# Shaping a minibinder against a DUF4373 domain-containing protein from Prevotellaceae

Target: MVPIIKDKPGYIRPTSFADACTKSSTTLLSVRMQRGLPSLVGWVKGKLIELFTFLGVFDIVTEYQVQMLAARICAKYHYWTTTELDYAFVTIMDGKYGKLFQHKHDDNNTTINPQDIIEALNKYEQDMLAERGRQDDERRRAEEIRKAAEEAKKPLGLEGWKVYCEKNGLDPATHRIQSVDMSQHDVNQVLYKTEEERKMAERKFYRQDRRKEQK

Starting binder: MLKEIIEKLFPGFSDSTIDKMAYYLENNDDERGFHLVFSIILDEYGEENIFKALEKFDALFEAYKKLKEKER

This is the structural model for those sequences.
Amino acid sequence: MVPIIKDKPGYIRPTSFADACTKSSTTLLSVRMQRGLPSLVGWVKGKLIELFTFLGVFDIVTEYQVQMLAARICAKYHYWTTTELDYAFVTIMDGKYGKLFQHKHDDNNTTINPQDIIEALNKYEQDMLAERGRQDDERRRAEEIRKAAEEAKKPLGLEGWKVYCEKNGLDPATHRIQSVDMSQHDVNQVLYKTEEERKMAERKFYRQDRRKEQK
Amino acid sequence: MLKEIIEKLFPGFSDSTIDKMAYYLENNDDERGFHLVFSIILDEYGEENIFKALEKFDALFEAYKKLKEKER
């Protein structure tokens, strides 16, 4: 029996997109890399069982359906955090993206369509990534304000020039003021074919770097 | 060599895809690198082969850990 990952005692599920996107930095892939895929799948299965029980359809799902759906969620949304996924299930329980598991009949032909869950998760993802973007923009704006305040305190003229040169590995005696090298931006342009791809990748993957820097 | 490990594990991938996977792992921390690499693996295998993609990712991750242990 593979151990199922359980929420810590006292854990409170996220109550908003902002809460979900801030509450944990631990991605599904990070859990998989640290504890293995069976443990991660077990945790997601636990969340799905809770969801199906809440929706009153637990008796008509099979263990194989739950297992397959859990594994698919772990793969497809590997860059989501655990609290972002947990909140996704909260929004589904609340019906934010529509009612699920319609079309029950009084015969034996009632089934659960796993695509209904994936469709809801895809709609949730749009709102979640928008919140990630909003938080990243606010963090970036706050950092620019702090940098501008620090620049206003710095010595002007030659002393400021010396500090700039040291940060950039330049010789203040011989180097002239030139355009800032944008090589980091150029690398991102090479990696992604369109600006939309670049922005989406930054929302999906760039946040982990920022979270590591904050630790 | 990381590229050689990737070539052995993914013999059907193009040279440019293998280079991109190696580039991501060499130029990012492990977590971000593996997020990007797993996205490539999922794209190559497609949603119909998602379980094979999961299996191949685990094989790469285990080989990568062994490589990094030898380089320490």

All structures and outcomes here are computed predictions, and real binding may differ.

## The contacts around target Met33 and Ala75

The first mutant changes binder phenylalanine 34 to methionine, replacing a ring that rests on target Met33. The modelled interface deteriorates, and no reliable pose emerges. A flexible chain may cover Met33 less well than a ring.

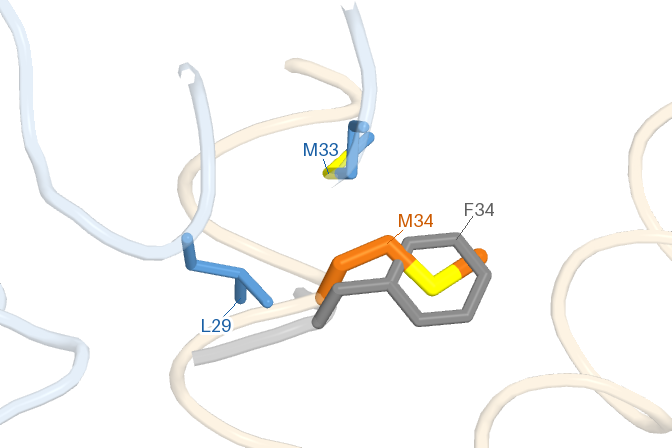
Phenylalanine 34 to methionine, with the old side chain gray, the new one orange, and target Leu29 and Met33 blue. Dashes in these pictures mark polar contacts in a single prediction; some don't hold up in repeat predictions, and the text doesn't count them.

Next come tyrosine 24 to phenylalanine, leucine 36 to tyrosine, and phenylalanines 51 and 61 to leucine. Binder Tyr24 touches target Leu191, Leu36 has no regular partner, Phe51 meets target Met68 and Ala71, and Phe61 meets target Met33. The modelled interface deteriorates. Placement becomes uncertain, perhaps because the leucines offer less packing surface.

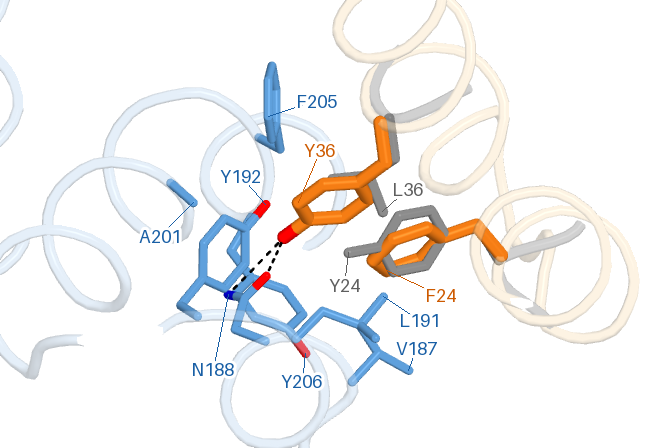
Leucine 36 to tyrosine and tyrosine 24 to phenylalanine, near target Leu191 and Phe205.

Changing leucine 42 to alanine shortens a binder side chain lying against target Ala75. The modelled interface deteriorates sharply. Alanine is probably too small to maintain that contact.

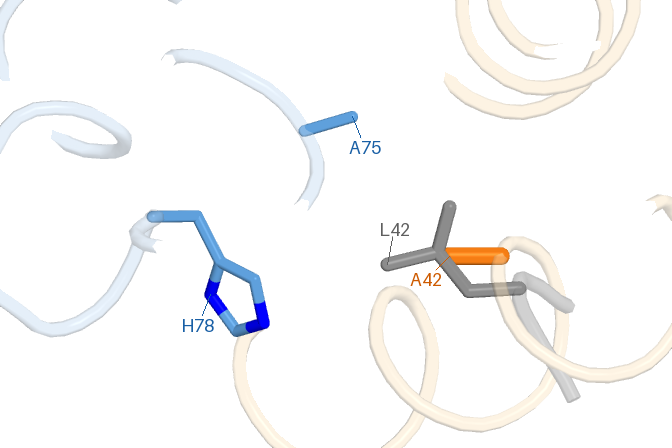
Leucine 42 to alanine, beside target Ala75 and His78.

Another mutant combines tyrosine 23 to valine, aspartate 29 to tyrosine, arginine 32 to tryptophan and phenylalanine 34 to isoleucine. Of these binder residues, only Phe34 consistently touches the target, at Met33. The modelled interface deteriorates, leaving no dependable pose to explain why.

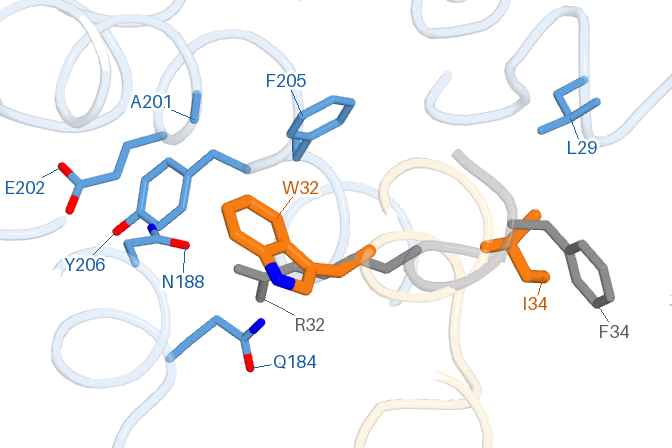
Arginine 32 to tryptophan and phenylalanine 34 to isoleucine, near target Leu29 and Tyr206.

The starting binder, still the current lead, now takes aspartate 30 to leucine, phenylalanine 34 to leucine, leucine 36 to alanine and glutamate 47 to alanine. Asp30 grazes target Met33, Phe34 rests on it, Leu36 lacks a partner, and Glu47 forms salt bridges with target Arg72 and Lys76. The modelled interface deteriorates greatly. Losing the ring or the bridges could contribute.

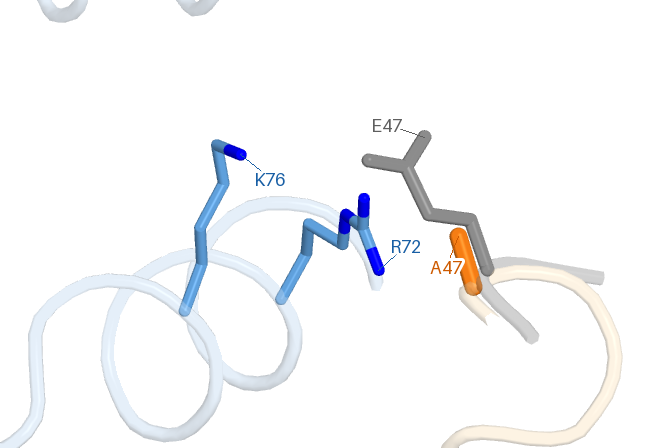
Glutamate 47 to alanine, beside target Arg72 and Lys76.

## The surface around target Arg32 and His78

The next changes are tyrosine 23 to phenylalanine, phenylalanine 38 to leucine, glutamate 47 to alanine and leucine 54 to asparagine. Binder Tyr23 has no regular partner, Phe38 touches target Ala75 and His78, and Glu47 makes its salt bridges. Leu54 lies against target Arg32, Leu37 and Ala75, with a backbone hydrogen bond to that arginine.

The modelled interface improves greatly, making this the current lead. Asn54 adds a hydrogen bond to target Arg32, suggesting that an amide suits this charged neighbour. Leu38 keeps target His78, Phe23 reaches target Leu191, and the binder's own Arg32 meets target Tyr206. Ala47 only grazes target Arg72, so the salt bridges appear dispensable here. No single change can claim the gain.

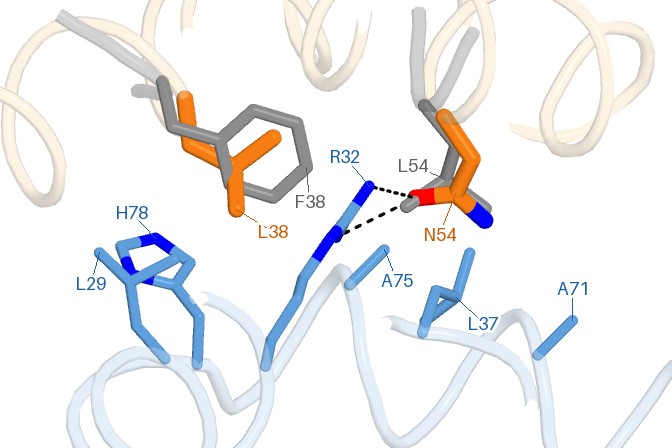
Leucine 54 to asparagine and phenylalanine 38 to leucine, near target Arg32, Leu37 and His78.

Histidine 35 to leucine alters a binder residue that hydrogen-bonds to target His78 and nestles among target Thr27, Leu29, Tyr79 and Phe205. A large deterioration of the modelled interface follows. Histidine probably matters because it combines a flat packing surface with hydrogen bonding, which leucine cannot do.

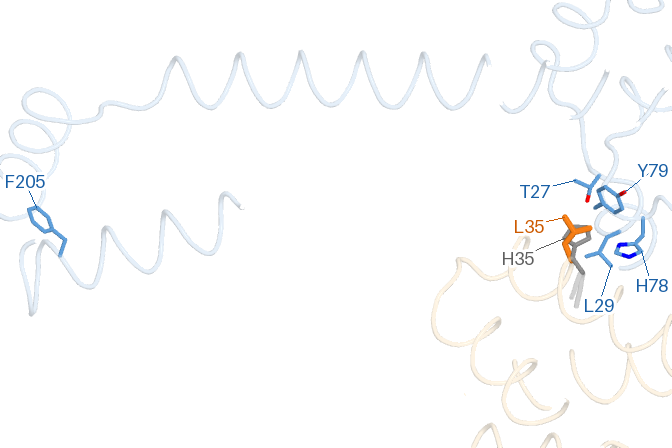
Histidine 35 to leucine, among target Thr27, His78 and Tyr79.

Glutamate 31 to threonine comes with phenylalanine 34 to leucine, leucine 38 to methionine and asparagine 54 to lysine. Binder Glu31 and Asn54 hydrogen-bond to target Thr27 and Arg32 respectively, while Phe34 and Leu38 touch target Met33 and His78. The modelled interface deteriorates severely. No convincing pose remains, though repulsion between lysine and target Arg32 is one possible cause.

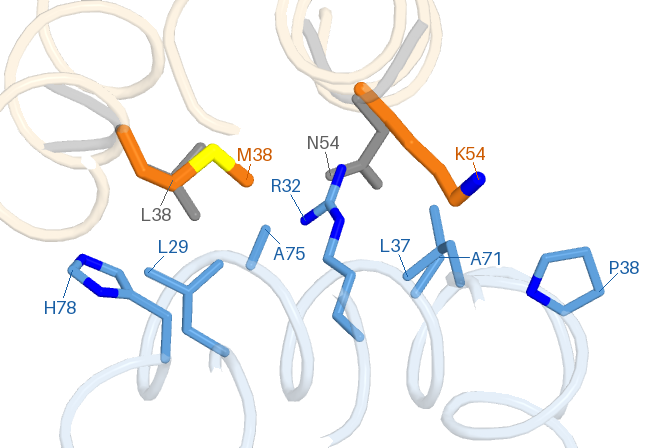
Asparagine 54 to lysine and leucine 38 to methionine, overlaid on the earlier pose near target Arg32 and His78.

Another mutant changes glutamate 31 to aspartate, phenylalanine 34 to tyrosine, leucine 38 to lysine and alanine 47 to glycine. Their respective target partners are Thr27, Met33, His78 and, marginally, Arg72. Here the modelled interface deteriorates sharply. The shorter acid may miss Thr27, or lysine's charge may be costly to bury.

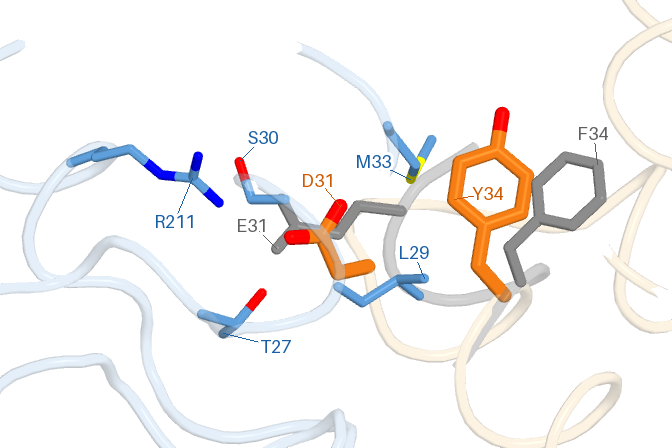
Glutamate 31 to aspartate and phenylalanine 34 to tyrosine, overlaid on the earlier pose near target Thr27 and Met33.

## Target Ala75 and the interface edges

Leucine 42 to threonine revisits the binder's contact with target Ala75. The modelled interface improves, and the mutant becomes the current lead. Thr42 still touches Ala75 and now hydrogen-bonds to its backbone, which neither a leucine nor an alanine side chain can do. Binder His35 gains a backbone hydrogen bond to target His78, while Ala47 and Ile50 settle against target Arg72 and Ala71. These gains apparently outweigh lost contacts with target Leu191 and Tyr206.

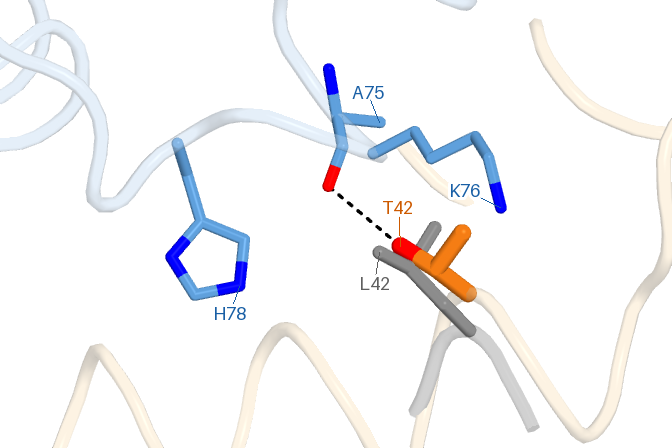
Leucine 42 to threonine, beside target Ala75, Lys76 and His78.

Next are glycine 12 to aspartate, tyrosine 24 to aspartate, aspartate 30 to glutamate and phenylalanine 61 to tyrosine. Of these, only binder Phe61 currently has a consistent partner, target Met33. The modelled interface improves, and the current lead takes on all four changes. Tyr61 keeps that contact and Glu30 joins it, plausibly through its longer reach. Asp24 grazes target Leu191, and Asp12 stays unengaged. Binder Phe23, Arg32 and His35 regain target Leu191, Tyr206 and Phe205 respectively, so the benefit may be partly indirect.

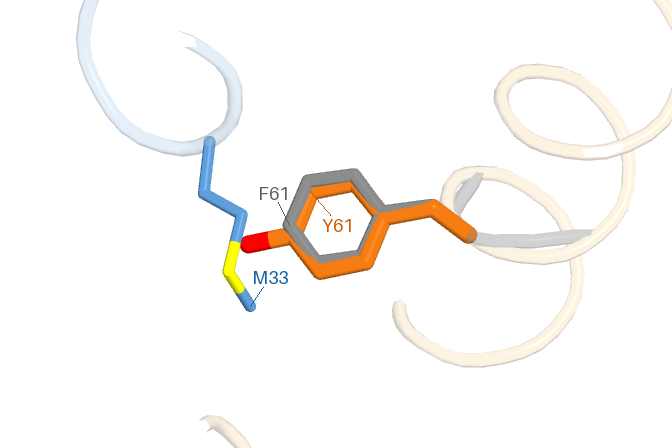
Phenylalanine 61 to tyrosine beside target Met33, with the old binder overlaid on the new pose.

## The binder's third and fourth helices

Lysine 20 to tyrosine accompanies leucine 38 to glutamate, alanine 47 to serine and asparagine 54 to glutamine. Binder Lys20 brushes target Leu191, Leu38 and Ala47 touch target His78 and Arg72, and Asn54 hydrogen-bonds to target Arg32 and the Ala71 backbone. The modelled interface deteriorates greatly, with no reliable placement. Glutamine may overshoot asparagine's partners, and glutamate may suit a packing position poorly.

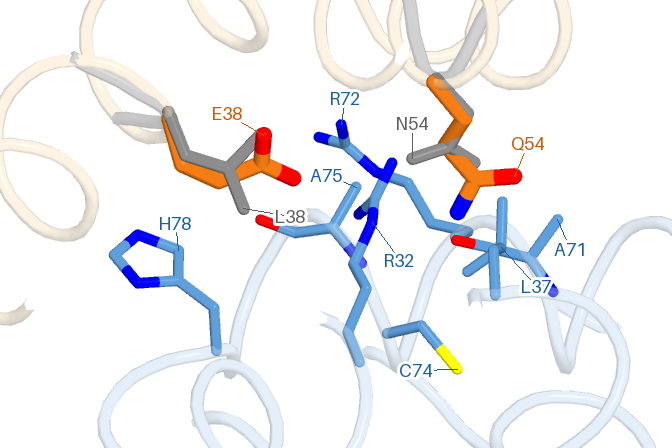
Asparagine 54 to glutamine and leucine 38 to glutamate, overlaid on the earlier pose near target Arg32, Ala71 and His78.

The following mutant changes aspartate 24 to glycine, leucines 36 and 38 to phenylalanine, and phenylalanine 51 to leucine. Binder Asp24 grazes target Leu191, the leucines touch target Phe205 and His78, and Phe51 spans target Tyr64, Gln67, Met68 and Ala71. The modelled interface deteriorates sharply.

Phe36 shifts to target Leu191 and Tyr192, Phe38 adds target Leu29, Arg32 and Ala75, and Leu51 keeps only Met68. Binder His35 gains a hydrogen bond to target Thr27 but loses its backbone bond to target His78, and binder Ser39 and Thr42 lose their hydrogen bonds too. The bulkier rings may displace the third helix.

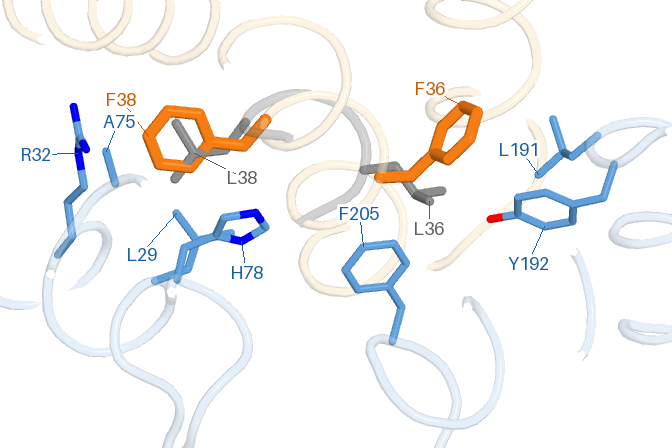
Leucines 36 and 38 to phenylalanine, near target His78, Leu191 and Tyr192.

Arginine 32 to tyrosine is combined with leucine 38 to histidine, isoleucine 50 to valine and asparagine 54 to valine. Binder Arg32 and Leu38 touch target Tyr206 and His78, Ile50 covers target Ala71, Arg72 and Ala75, and Asn54 bonds to target Arg32 and Ala71. The result is a large deterioration of the modelled interface. The pose is uncertain, but valine's lack of side-chain hydrogen bonding at position 54 may contribute.

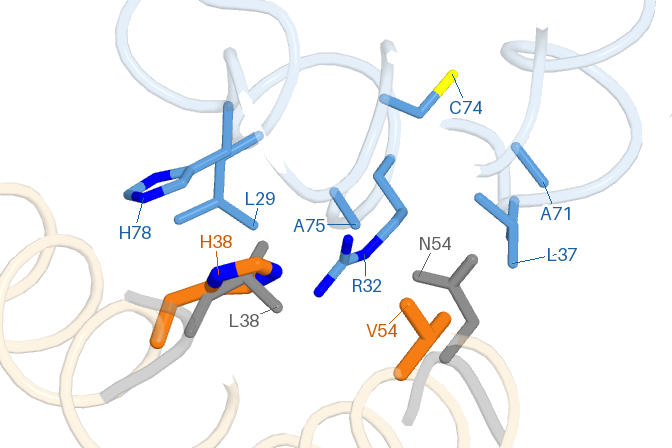
Leucine 38 to histidine and asparagine 54 to valine, overlaid on the earlier pose near target Arg32 and His78.

Then come asparagine 28 to tyrosine, leucine 38 to valine, serine 39 to glutamine and phenylalanine 57 to glutamate. Binder Asn28 skims target Gln184 and Tyr206, Leu38 touches target His78, Ser39 hydrogen-bonds to it, and Phe57 covers target Leu29 and Arg32. The modelled interface deteriorates severely, without a trustworthy pose. Placing a charge against nonpolar Leu29 is one plausible cost.

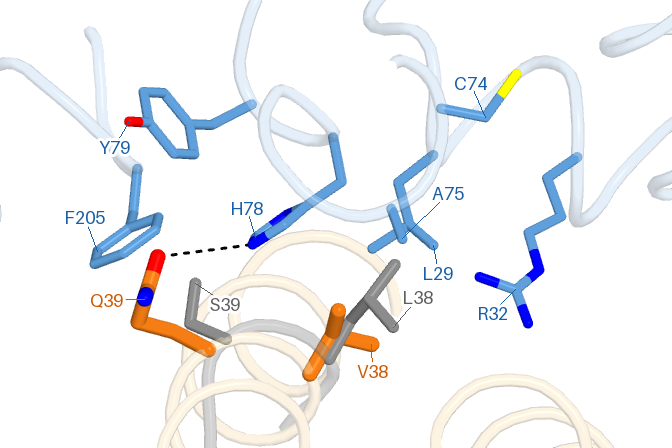
Leucine 38 to valine and serine 39 to glutamine, near target His78 and Tyr79.

Another mutant carries phenylalanine 23 to tyrosine, serine 39 to aspartate, phenylalanine 51 to leucine and asparagine 54 to histidine. Binder Phe23 lies on target Val187, Val190 and Leu191, Phe51 spans the patch around target Met68, and Ser39 and Asn54 make the hydrogen bonds just described. The modelled interface deteriorates.

His54 preserves asparagine's bonds and Asp39 bonds to target His78 and Tyr79. However, Tyr23 disengages, Leu51 keeps only Met68, contacts with target Phe205 and Tyr206 are lost, and binder His35 loses its backbone bond. Reduced packing may outweigh the polar gains.

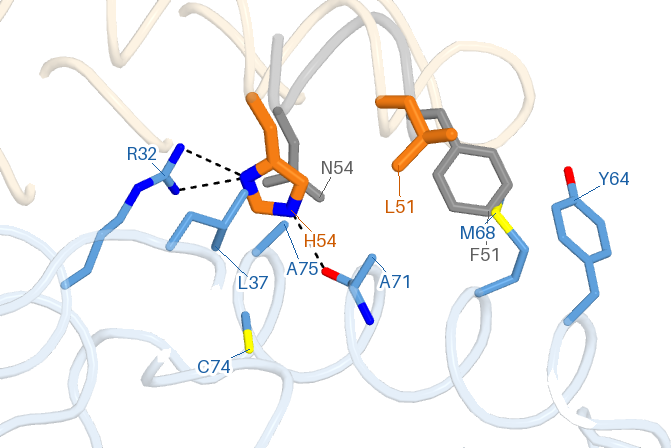
Asparagine 54 to histidine and phenylalanine 51 to leucine, near target Arg32, Met68 and Ala71.

## The whole interface

The current lead ends as the best design, with a modelled interface greatly improved over the start. It carries forward Asp12, Phe23, Asp24, Glu30, Leu38, Thr42, Ala47, Asn54 and Tyr61.

Final binder: MLKEIIEKLFPDFSDSTIDKMAFDLENNDEERGFHLVLSIITDEYGAENIFKANEKFDALYEAYKKLKEKER

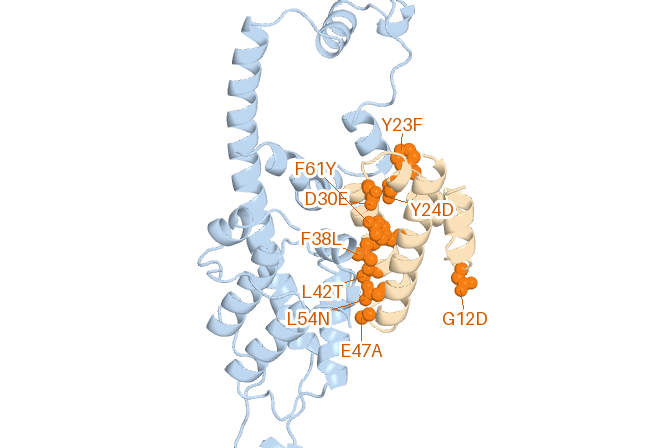
The final complex, with the target pale blue, the binder pale orange and changed side chains as orange spheres.

The predictions favor compact hydrogen-bonding residues at the binder's centre: His35 and Ser39 for target His78, Thr42 for the target's Ala75 backbone, and Asn54 for target Arg32, which also pairs with binder Asp58. Around these they favor nonpolar packing, with Phe34 and Tyr61 on target Met33, Phe51 around target Met68, Phe57 on target Leu29, Phe23 on target Leu191, and a moderately sized Leu38 against target His78.

Single changes argue against methionine at binder position 34, leucine at 35 and alanine at 42. More tentatively, since those changes come in groups, the predictions disfavor shrinking Phe51 or replacing Leu38 or Asn54.